# Designing a minibinder for a bacterial ParB/Sulfiredoxin domain-containing protein

Target sequence: MLMSNPELPRLYTPGVVVRRSRLGVVNPETPISVYKDAAGNHALADGNHRSYKAWVLGIAGPERVVIGTIQKDVSQDPDFRPISDLRVIED

Starting binder: PVTREEVRRALRVLDSPPFRKYFLSPGGGASRAAKRAFQEVTNAAILFAGEGRLVPVPPELQRIFLREVGARDPEVAAVFRRFFAQ

This is the structural model for those sequences.
Amino acid sequence: MLMSNPELPRLYTPGVVVRRSRLGVVNPETPISVYKDAAGNHALADGNHRSYKAWVLGIAGPERVVIGTIQKDVSQDPDFRPISDLRVIED
Amino acid sequence: PVTREEVRRALRVLDSPPFRKYFLSPGGGASRAAKRAFQEVTNAAILFAGEGRLVPVPPELQRIFLREVGARDPEVAAVFRRFFAQ
Repeated sequence: MLMSNPELPRLYTPGVVVRRSRLGVVNPETPISVYKDAAGNHALADGNHRSYKAWVLGIAGPERVVIGTIQKDVSQDPDFRPISDLRVIED
Repeated sequence: PVTREEVRRALRVLDSPPFRKYFLSPGGGASRAAKRAFQEVTNAAILFAGEGRLVPVPPELQRIFLREVGARDPEVAAVFRRFFAQ
């Protein structure tokens, strides 16, 4: 049976990107910060590079620290995108 | 040629605590040139593993990377030798 990638948090804002120069140095096991919506979905508050790197490497994502709640349903809001939509930019 | 999965597995080794300590920590032992080579190569390799994109790495940094990593894990260095050759 094939293992699926772990569910990753949604991006908090549209257009959030990761910088290529950071990818090699970030530790994808360092805890990230998320908001939680009423349905229990997570929206990323901090940890874009770590989450992207974990996704690329196919490892379990970092521990998540819930730092607050969000009134939106992040699964239905077009401003919240899956981590797989994250763009890597040259910097 | 090298596969994206082979590169992912090698990157997981490079992201392990011994490699992070040696290459990324102040006082970890790696020279400034070795730290630069490690960062540039892993930046490029993550992009290949994640998006299939190939970004060139300067040959001097390739040589430094292969020497430094090969001294610690020859199998990982072999993967990256093929990565650079494609």

All structures and effects on binding described here are computed predictions, not laboratory measurements.

## Trial 1: D15→E + Q39→A

Is predicted binding lower or higher after D15→E + Q39→A?

Result: Neither; essentially the same, so the starting design remains the running best. On the binder's first helix, E15 preserves the salt bridge to target K53 and the packing against P28. On the third helix, the small A39 only grazes target V25, where glutamine packed.

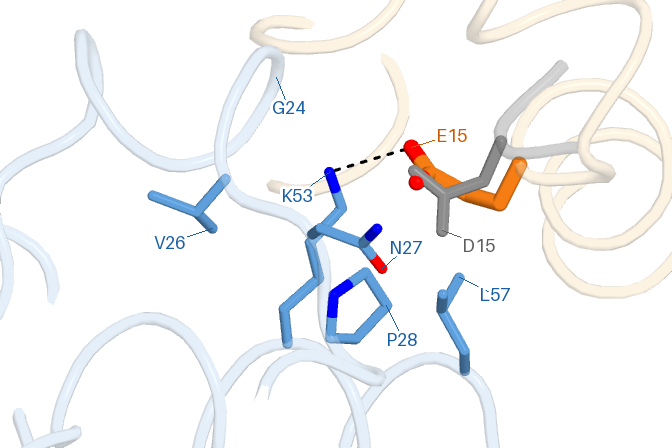
D15→E near target P28 and K53, with the old side chain gray, the new one orange and target residues blue. Each close-up shows one of several predicted models, with close polar atoms joined by dashes; the text goes by what most predictions agree on, which may be fewer bonds.

## Trial 2: D15→F + A49→R

Is D15→F + A49→R expected to enhance or reduce affinity?

Result: Expected to reduce it sharply, and the pair is dropped. No reliable binding arrangement emerges. Phenylalanine cannot form a salt bridge with target K53, and arginine may be too bulky where A49 just brushes target V56.

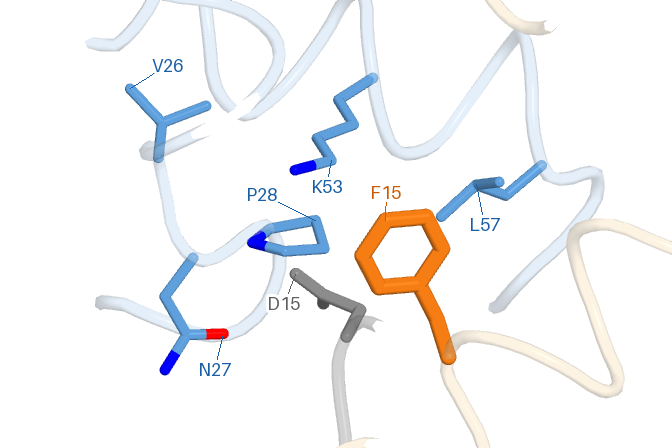
D15→F near target P28 and K53.

## Trial 3: R20→K + E51→V

Would R20→K + E51→V make the binder better?

Result: Probably not; it looks far worse and is discarded. Binder R20, on the second helix, had packed against target N27, and E51 against target V88. The variant cannot be placed with confidence, leaving the cause unclear.

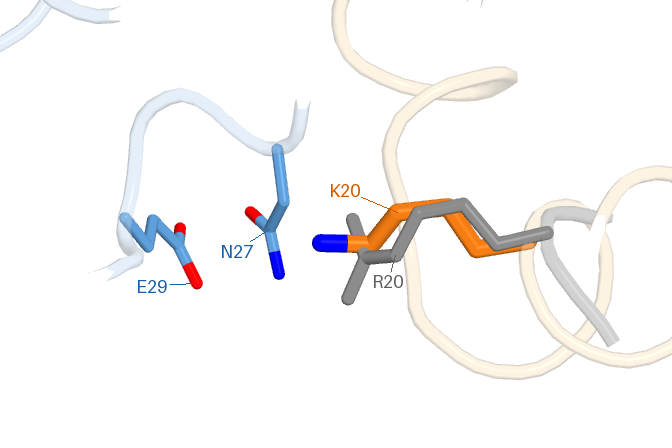
Binder R20→K near target N27 and E29.

## Trial 4: L47→I + G70→A

Does L47→I + G70→A lower or raise predicted binding?

Result: It raises it greatly, giving a new running best. On the third helix, I47 keeps leucine's contact with target V88 and also reaches target R20, as binder V55 now does. A70 makes no lasting target contact, but alanine may stabilize the fourth helix. Either mutation could contribute.

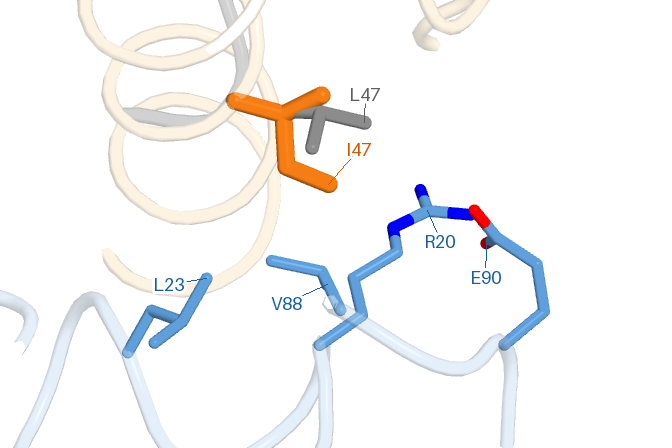
L47→I near target R20 and V88.

## Trial 5: R8→I + L11→I + R12→M + R53→L

Is R8→I + L11→I + R12→M + R53→L expected to enhance or reduce affinity?

Result: Expected to reduce it greatly, so none is kept. The new first-helix side chains still pack against target L57 and I59, but the arginines' hydrogen bonds to the backbone of target V56 and L57 vanish. Salt bridges from binder R53 to target E90 and binder E40 to target R20 also go. Hydrophobic packing apparently cannot replace these polar links.

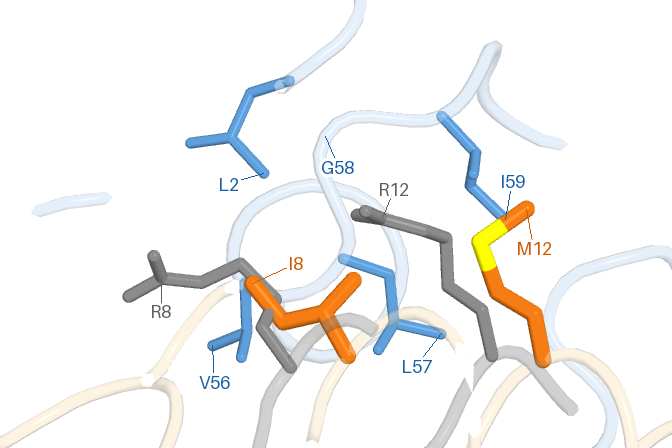
R8→I + R12→M near target V56, L57 and I59.

## Trial 6: V13→A + K35→R + Q39→E + I47→A

Would V13→A + K35→R + Q39→E + I47→A improve the binder?

Result: Probably, yes; this becomes the running best. Binder positions 13 and 35 stay off the target, and E39 still rests on target V25. A47 gives up its packing against target R20 and V88, and binder E40 loses its salt bridge. Meanwhile, binder N43 gains a hydrogen bond to the backbone of target S21, and binder R12 and T42 gain packing against target L57 and G24. These mixed changes do not clearly explain the gain.

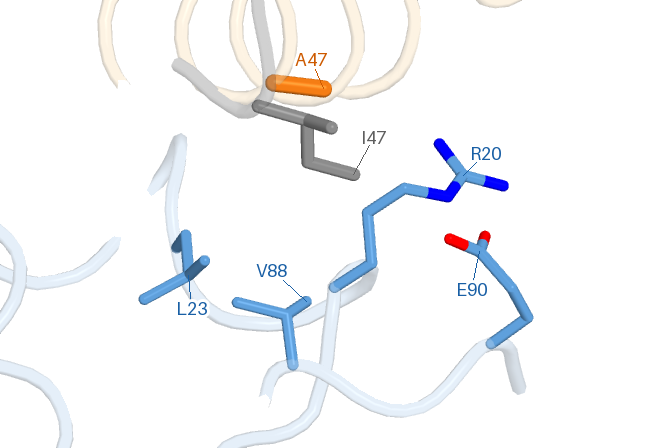
I47→A near target R20 and V88.

## Trial 7: A49→I + E51→D

Is modelled binding lower or higher after A49→I + E51→D?

Result: Much lower, and both are rejected. I49 packs against target V56, and D51 forms a salt bridge with target R20. However, binder R12, D15 and N43 lose contacts with target L57, P28 and S21, respectively. The local gains may pull the binder out of position.

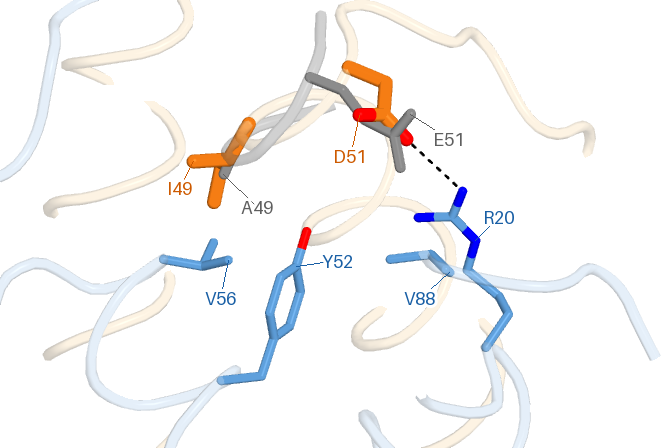
A49→I + E51→D near target R20, V56 and V88.

## Trial 8: R20→M + L24→T + F38→L + E51→A

Is R20→M + L24→T + F38→L + E51→A expected to enhance or reduce affinity?

Result: Expected to reduce it severely, so the set is dropped. Binder R20 had hydrogen-bonded to the backbone of target V25 and V26, while L24 packed against V25. The binder now docks differently, with M20 and L38 against target R20, T24 against S21, and A51 near S84. Losing the second helix's hold plausibly permits the shift.

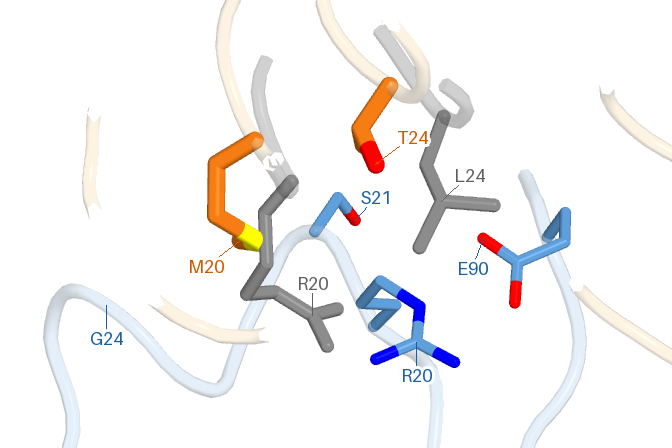
Binder R20→M + L24→T near target R20 and S21, with the old binder laid onto the new pose.

## Trial 9: R8→Q + R12→I + N43→E

Would R8→Q + R12→I + N43→E make the binder better?

Result: Probably not; it looks far worse and is set aside. Q8 still hydrogen-bonds to the target backbone, but I12 retains only packing. E43 loses asparagine's hydrogen bonds to the backbone of target S21 and G24, perhaps because a carboxylate cannot donate them.

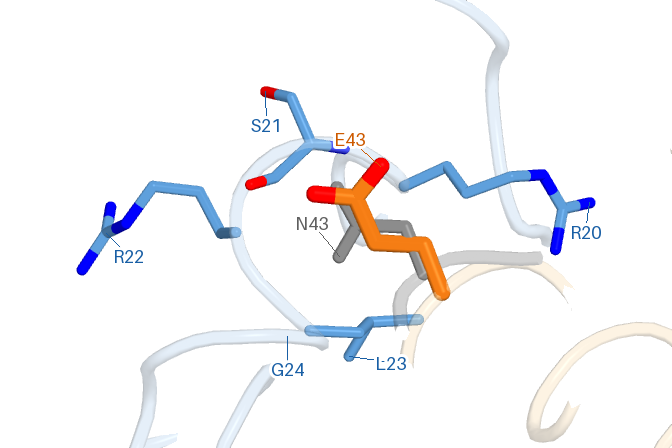
N43→E near target R20, S21 and G24.

## Trial 10: T42→L + G50→S + R53→Q + V55→Q

Is predicted binding lower or higher after T42→L + G50→S + R53→Q + V55→Q?

Result: Lower, so the running best stands. L42 stays against target G24, and S50 packs against target V56. In the binder's loop, Q53 and Q55 hydrogen-bond to target R20 and E90, but these bonds may not repay the lost salt bridge between binder R53 and target E90.

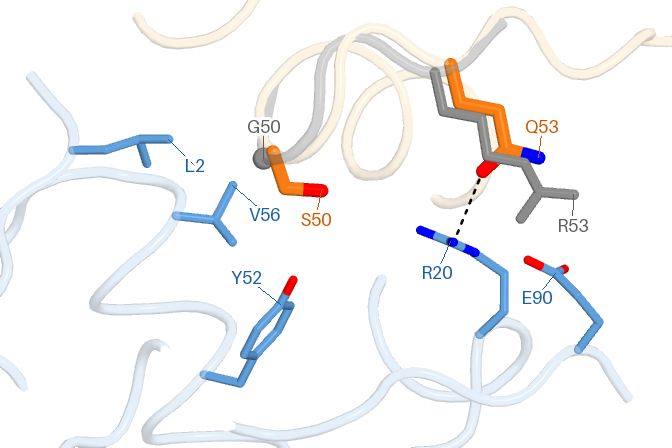
G50→S + R53→Q near target R20, V56 and E90.

## Trial 11: R12→F + R20→P + G50→R

Is R12→F + R20→P + G50→R expected to enhance or reduce affinity?

Result: Expected to reduce it sharply, and all are discarded. No dependable complex is predicted. Both original arginines had hydrogen-bonded to the target backbone, which their replacements' side chains cannot do. Proline may also distort the second helix, and R50 may crowd target V56.

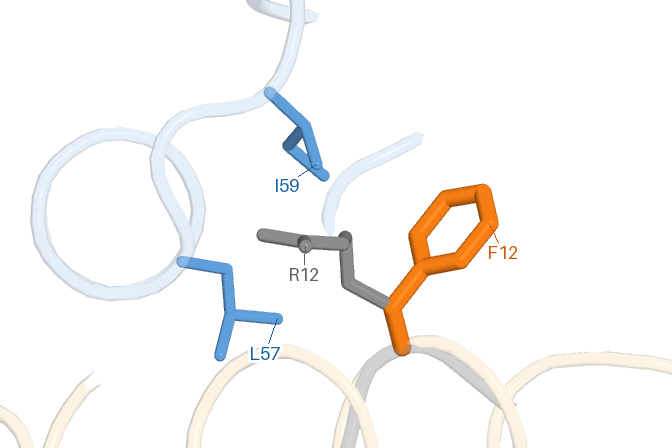
R12→F near target L57 and I59, with the variant laid onto the earlier pose.

## Trial 12: R12→M + E39→I + T42→Q + E51→Q

Would R12→M + E39→I + T42→Q + E51→Q improve the binder?

Result: Probably not; it looks much worse and is not kept. I39 and Q51 pack against target V25 and V88, and Q42 gains a hydrogen bond to the backbone of target G24. Yet M12 loses its bond to target L57, binder R8 switches its bond from target V56 to L57, and binder N43 loses its bond to target S21. These rearrangements do not readily explain so large a drop.

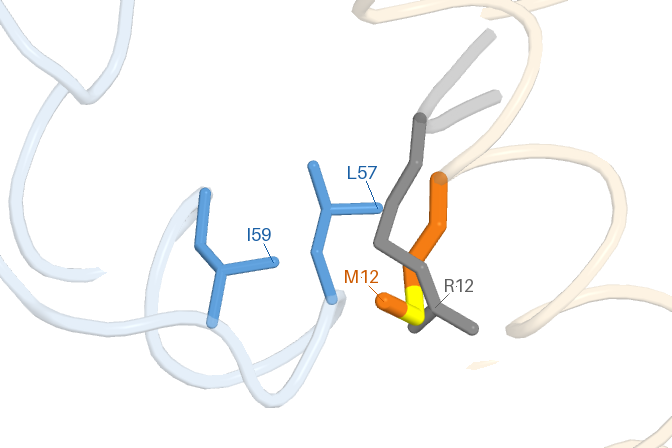
R12→M near target L57 and I59.

## Trial 13: A13→V + T42→E + G50→A

Does A13→V + T42→E + G50→A lower or raise computed binding?

Result: It lowers it greatly, leaving the running best unchanged. V13 remains off the target, E42 adds a salt bridge to target K53, and A50 packs against target V56. Binder N43 loses its hold on target S21, suggesting that the added bulk displaces the third helix.

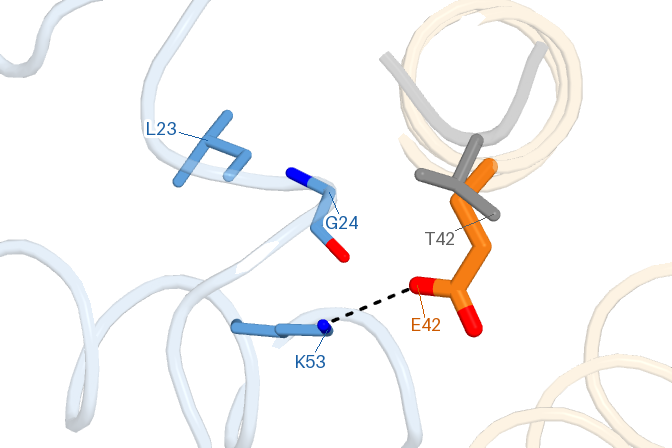
T42→E near target G24 and K53.

## Trial 14: R8→K + L24→F + N43→T

Is R8→K + L24→F + N43→T expected to enhance or reduce affinity?

Result: Expected to reduce it greatly, so the set is rejected. K8 bonds to target N5 instead of V56, F24 only skims target V25, and T43 loses target S21. Binder R20 also loses its bond to target V26. A new bond from binder T42 to target G24 apparently cannot compensate.

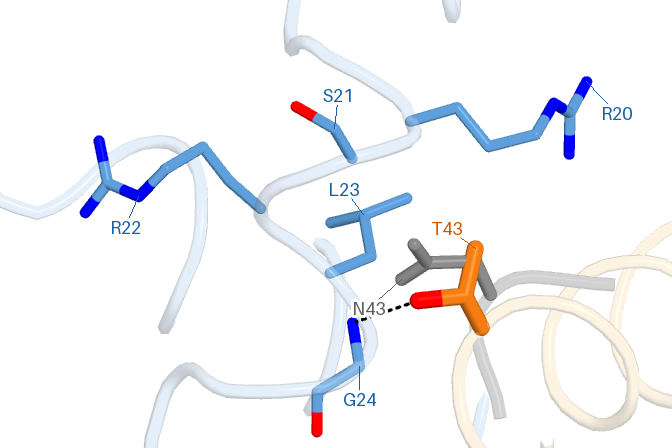
N43→T near target R20, S21 and G24.

## Trial 15: N43→S + I46→W + A47→I

Would N43→S + I46→W + A47→I make the binder better?

Result: Probably, yes; it becomes the running best. W46 keeps isoleucine's contacts with target L23 and K53 and extends to V56 and L57, a largely nonpolar patch that suits a broad ring. I47 restores packing against target R20 and V88, while S43 trades backbone hydrogen bonds for one to target R20. Binder L11 and R12 lose contact with target L57, so the third helix's gains seem to outweigh those losses, though no mutation can be credited alone.

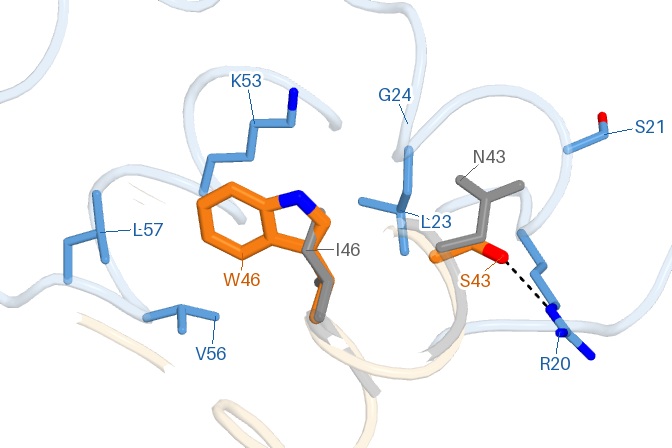
N43→S + I46→W near target R20, L23, K53, V56 and L57.

## Trial 16: E39→D + E40→L + E51→Y + V55→S

Is predicted binding lower or higher after E39→D + E40→L + E51→Y + V55→S?

Result: Far lower, and none is carried forward. The binder finds no convincing placement. In the running best, E40 forms a salt bridge with target R20, V55 packs against that arginine, E51 hydrogen-bonds to the backbone of target V88, and E39 rests on target V25. Stripping partners from target R20 is one plausible cause.

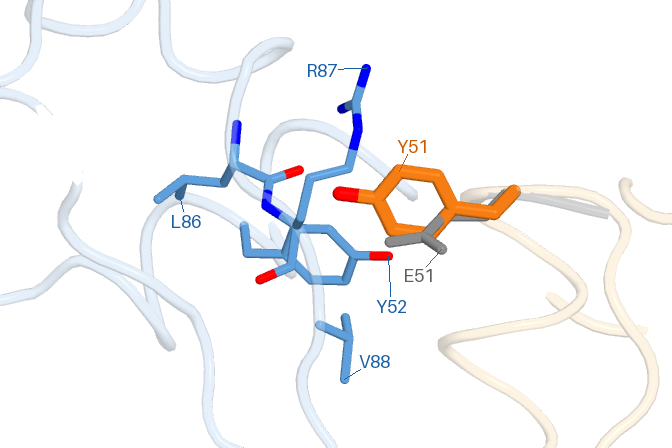
E51→Y near target Y52 and V88, with the variant laid onto the earlier pose.

## Trial 17: E40→K + A49→V + P56→F + V57→L

Is E40→K + A49→V + P56→F + V57→L expected to enhance or reduce affinity?

Result: Expected to reduce it sharply, so the set is dropped. The binding arrangement becomes uncertain. K40 puts a positive charge where glutamate paired with target R20, which likely causes repulsion. The other mutations add bulk where the binder only lightly meets target V56 and R20.

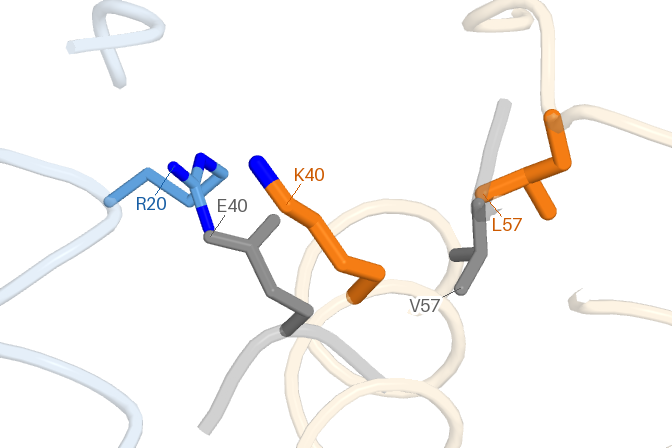
E40→K + V57→L near target R20.

## Trial 18: E39→D + S43→D + I47→V

Would E39→D + S43→D + I47→V improve the binder?

Result: Probably not; it looks far worse, yields no trustworthy complex and is discarded. D39 and V47 shorten side chains that packed against target V25 and V88, although even alanine was tolerated at those positions earlier. D43 may fit poorly where serine met target R20, but the cause remains unresolved.

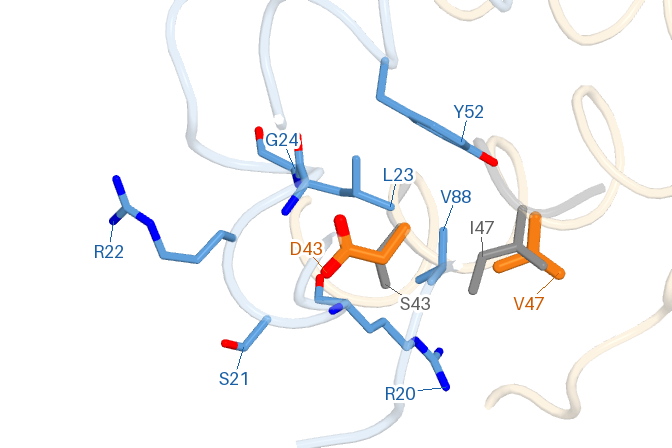
S43→D + I47→V near target R20 and V88, with the variant laid onto the earlier pose.

## The final design

The best design overall comes from trial 15 and is predicted to bind far better than the start, with a confidently modelled interface. It carries V13→A + K35→R + Q39→E + N43→S + I46→W + L47→I + G70→A.

Final binder: PVTREEVRRALRALDSPPFRKYFLSPGGGASRAARRAFEEVTSAAWIFAGEGRLVPVPPELQRIFLREVAARDPEVAAVFRRFFAQ

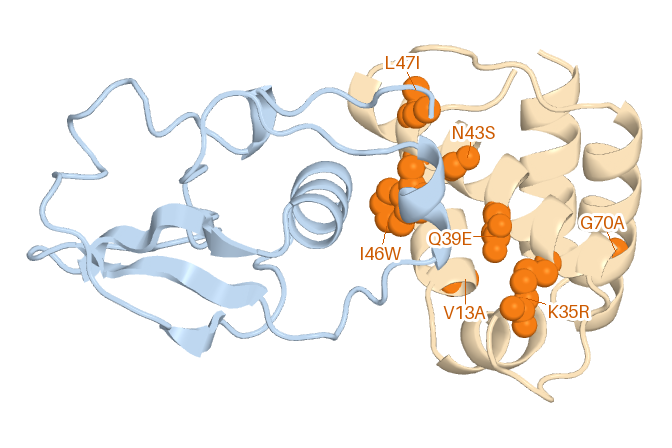
The final complex, with the target pale blue, the binder pale orange and side chains that differ from the start as orange spheres.

## What does this target want from a binder?

The predictions favor a third helix that covers the target's nonpolar surface, with tryptophan at binder position 46 against target L23, K53, V56 and L57, and isoleucine at 47 against target R20 and V88. They also favor surrounding target R20 with an acid at binder position 40, a small hydrogen-bonding residue at 43 and valine at 55.

Around this core, the preferred design uses binder R8 and R20 to hydrogen-bond to the target backbone at V56 and at V25 and V26, respectively, and binder E51 and R53 to do so at V88. An acid at binder position 15 pairs with target K53, while binder L24 and E39 pack against target V25.

The predictions disfavor variants that replace those arginines, remove the acid at binder position 15 or 40, put an acid at 43, or enlarge positions 42, 49 or 50. Because mutations were always combined, these are trends rather than isolated effects. A new contact often accompanies a poorer prediction when established ones are lost.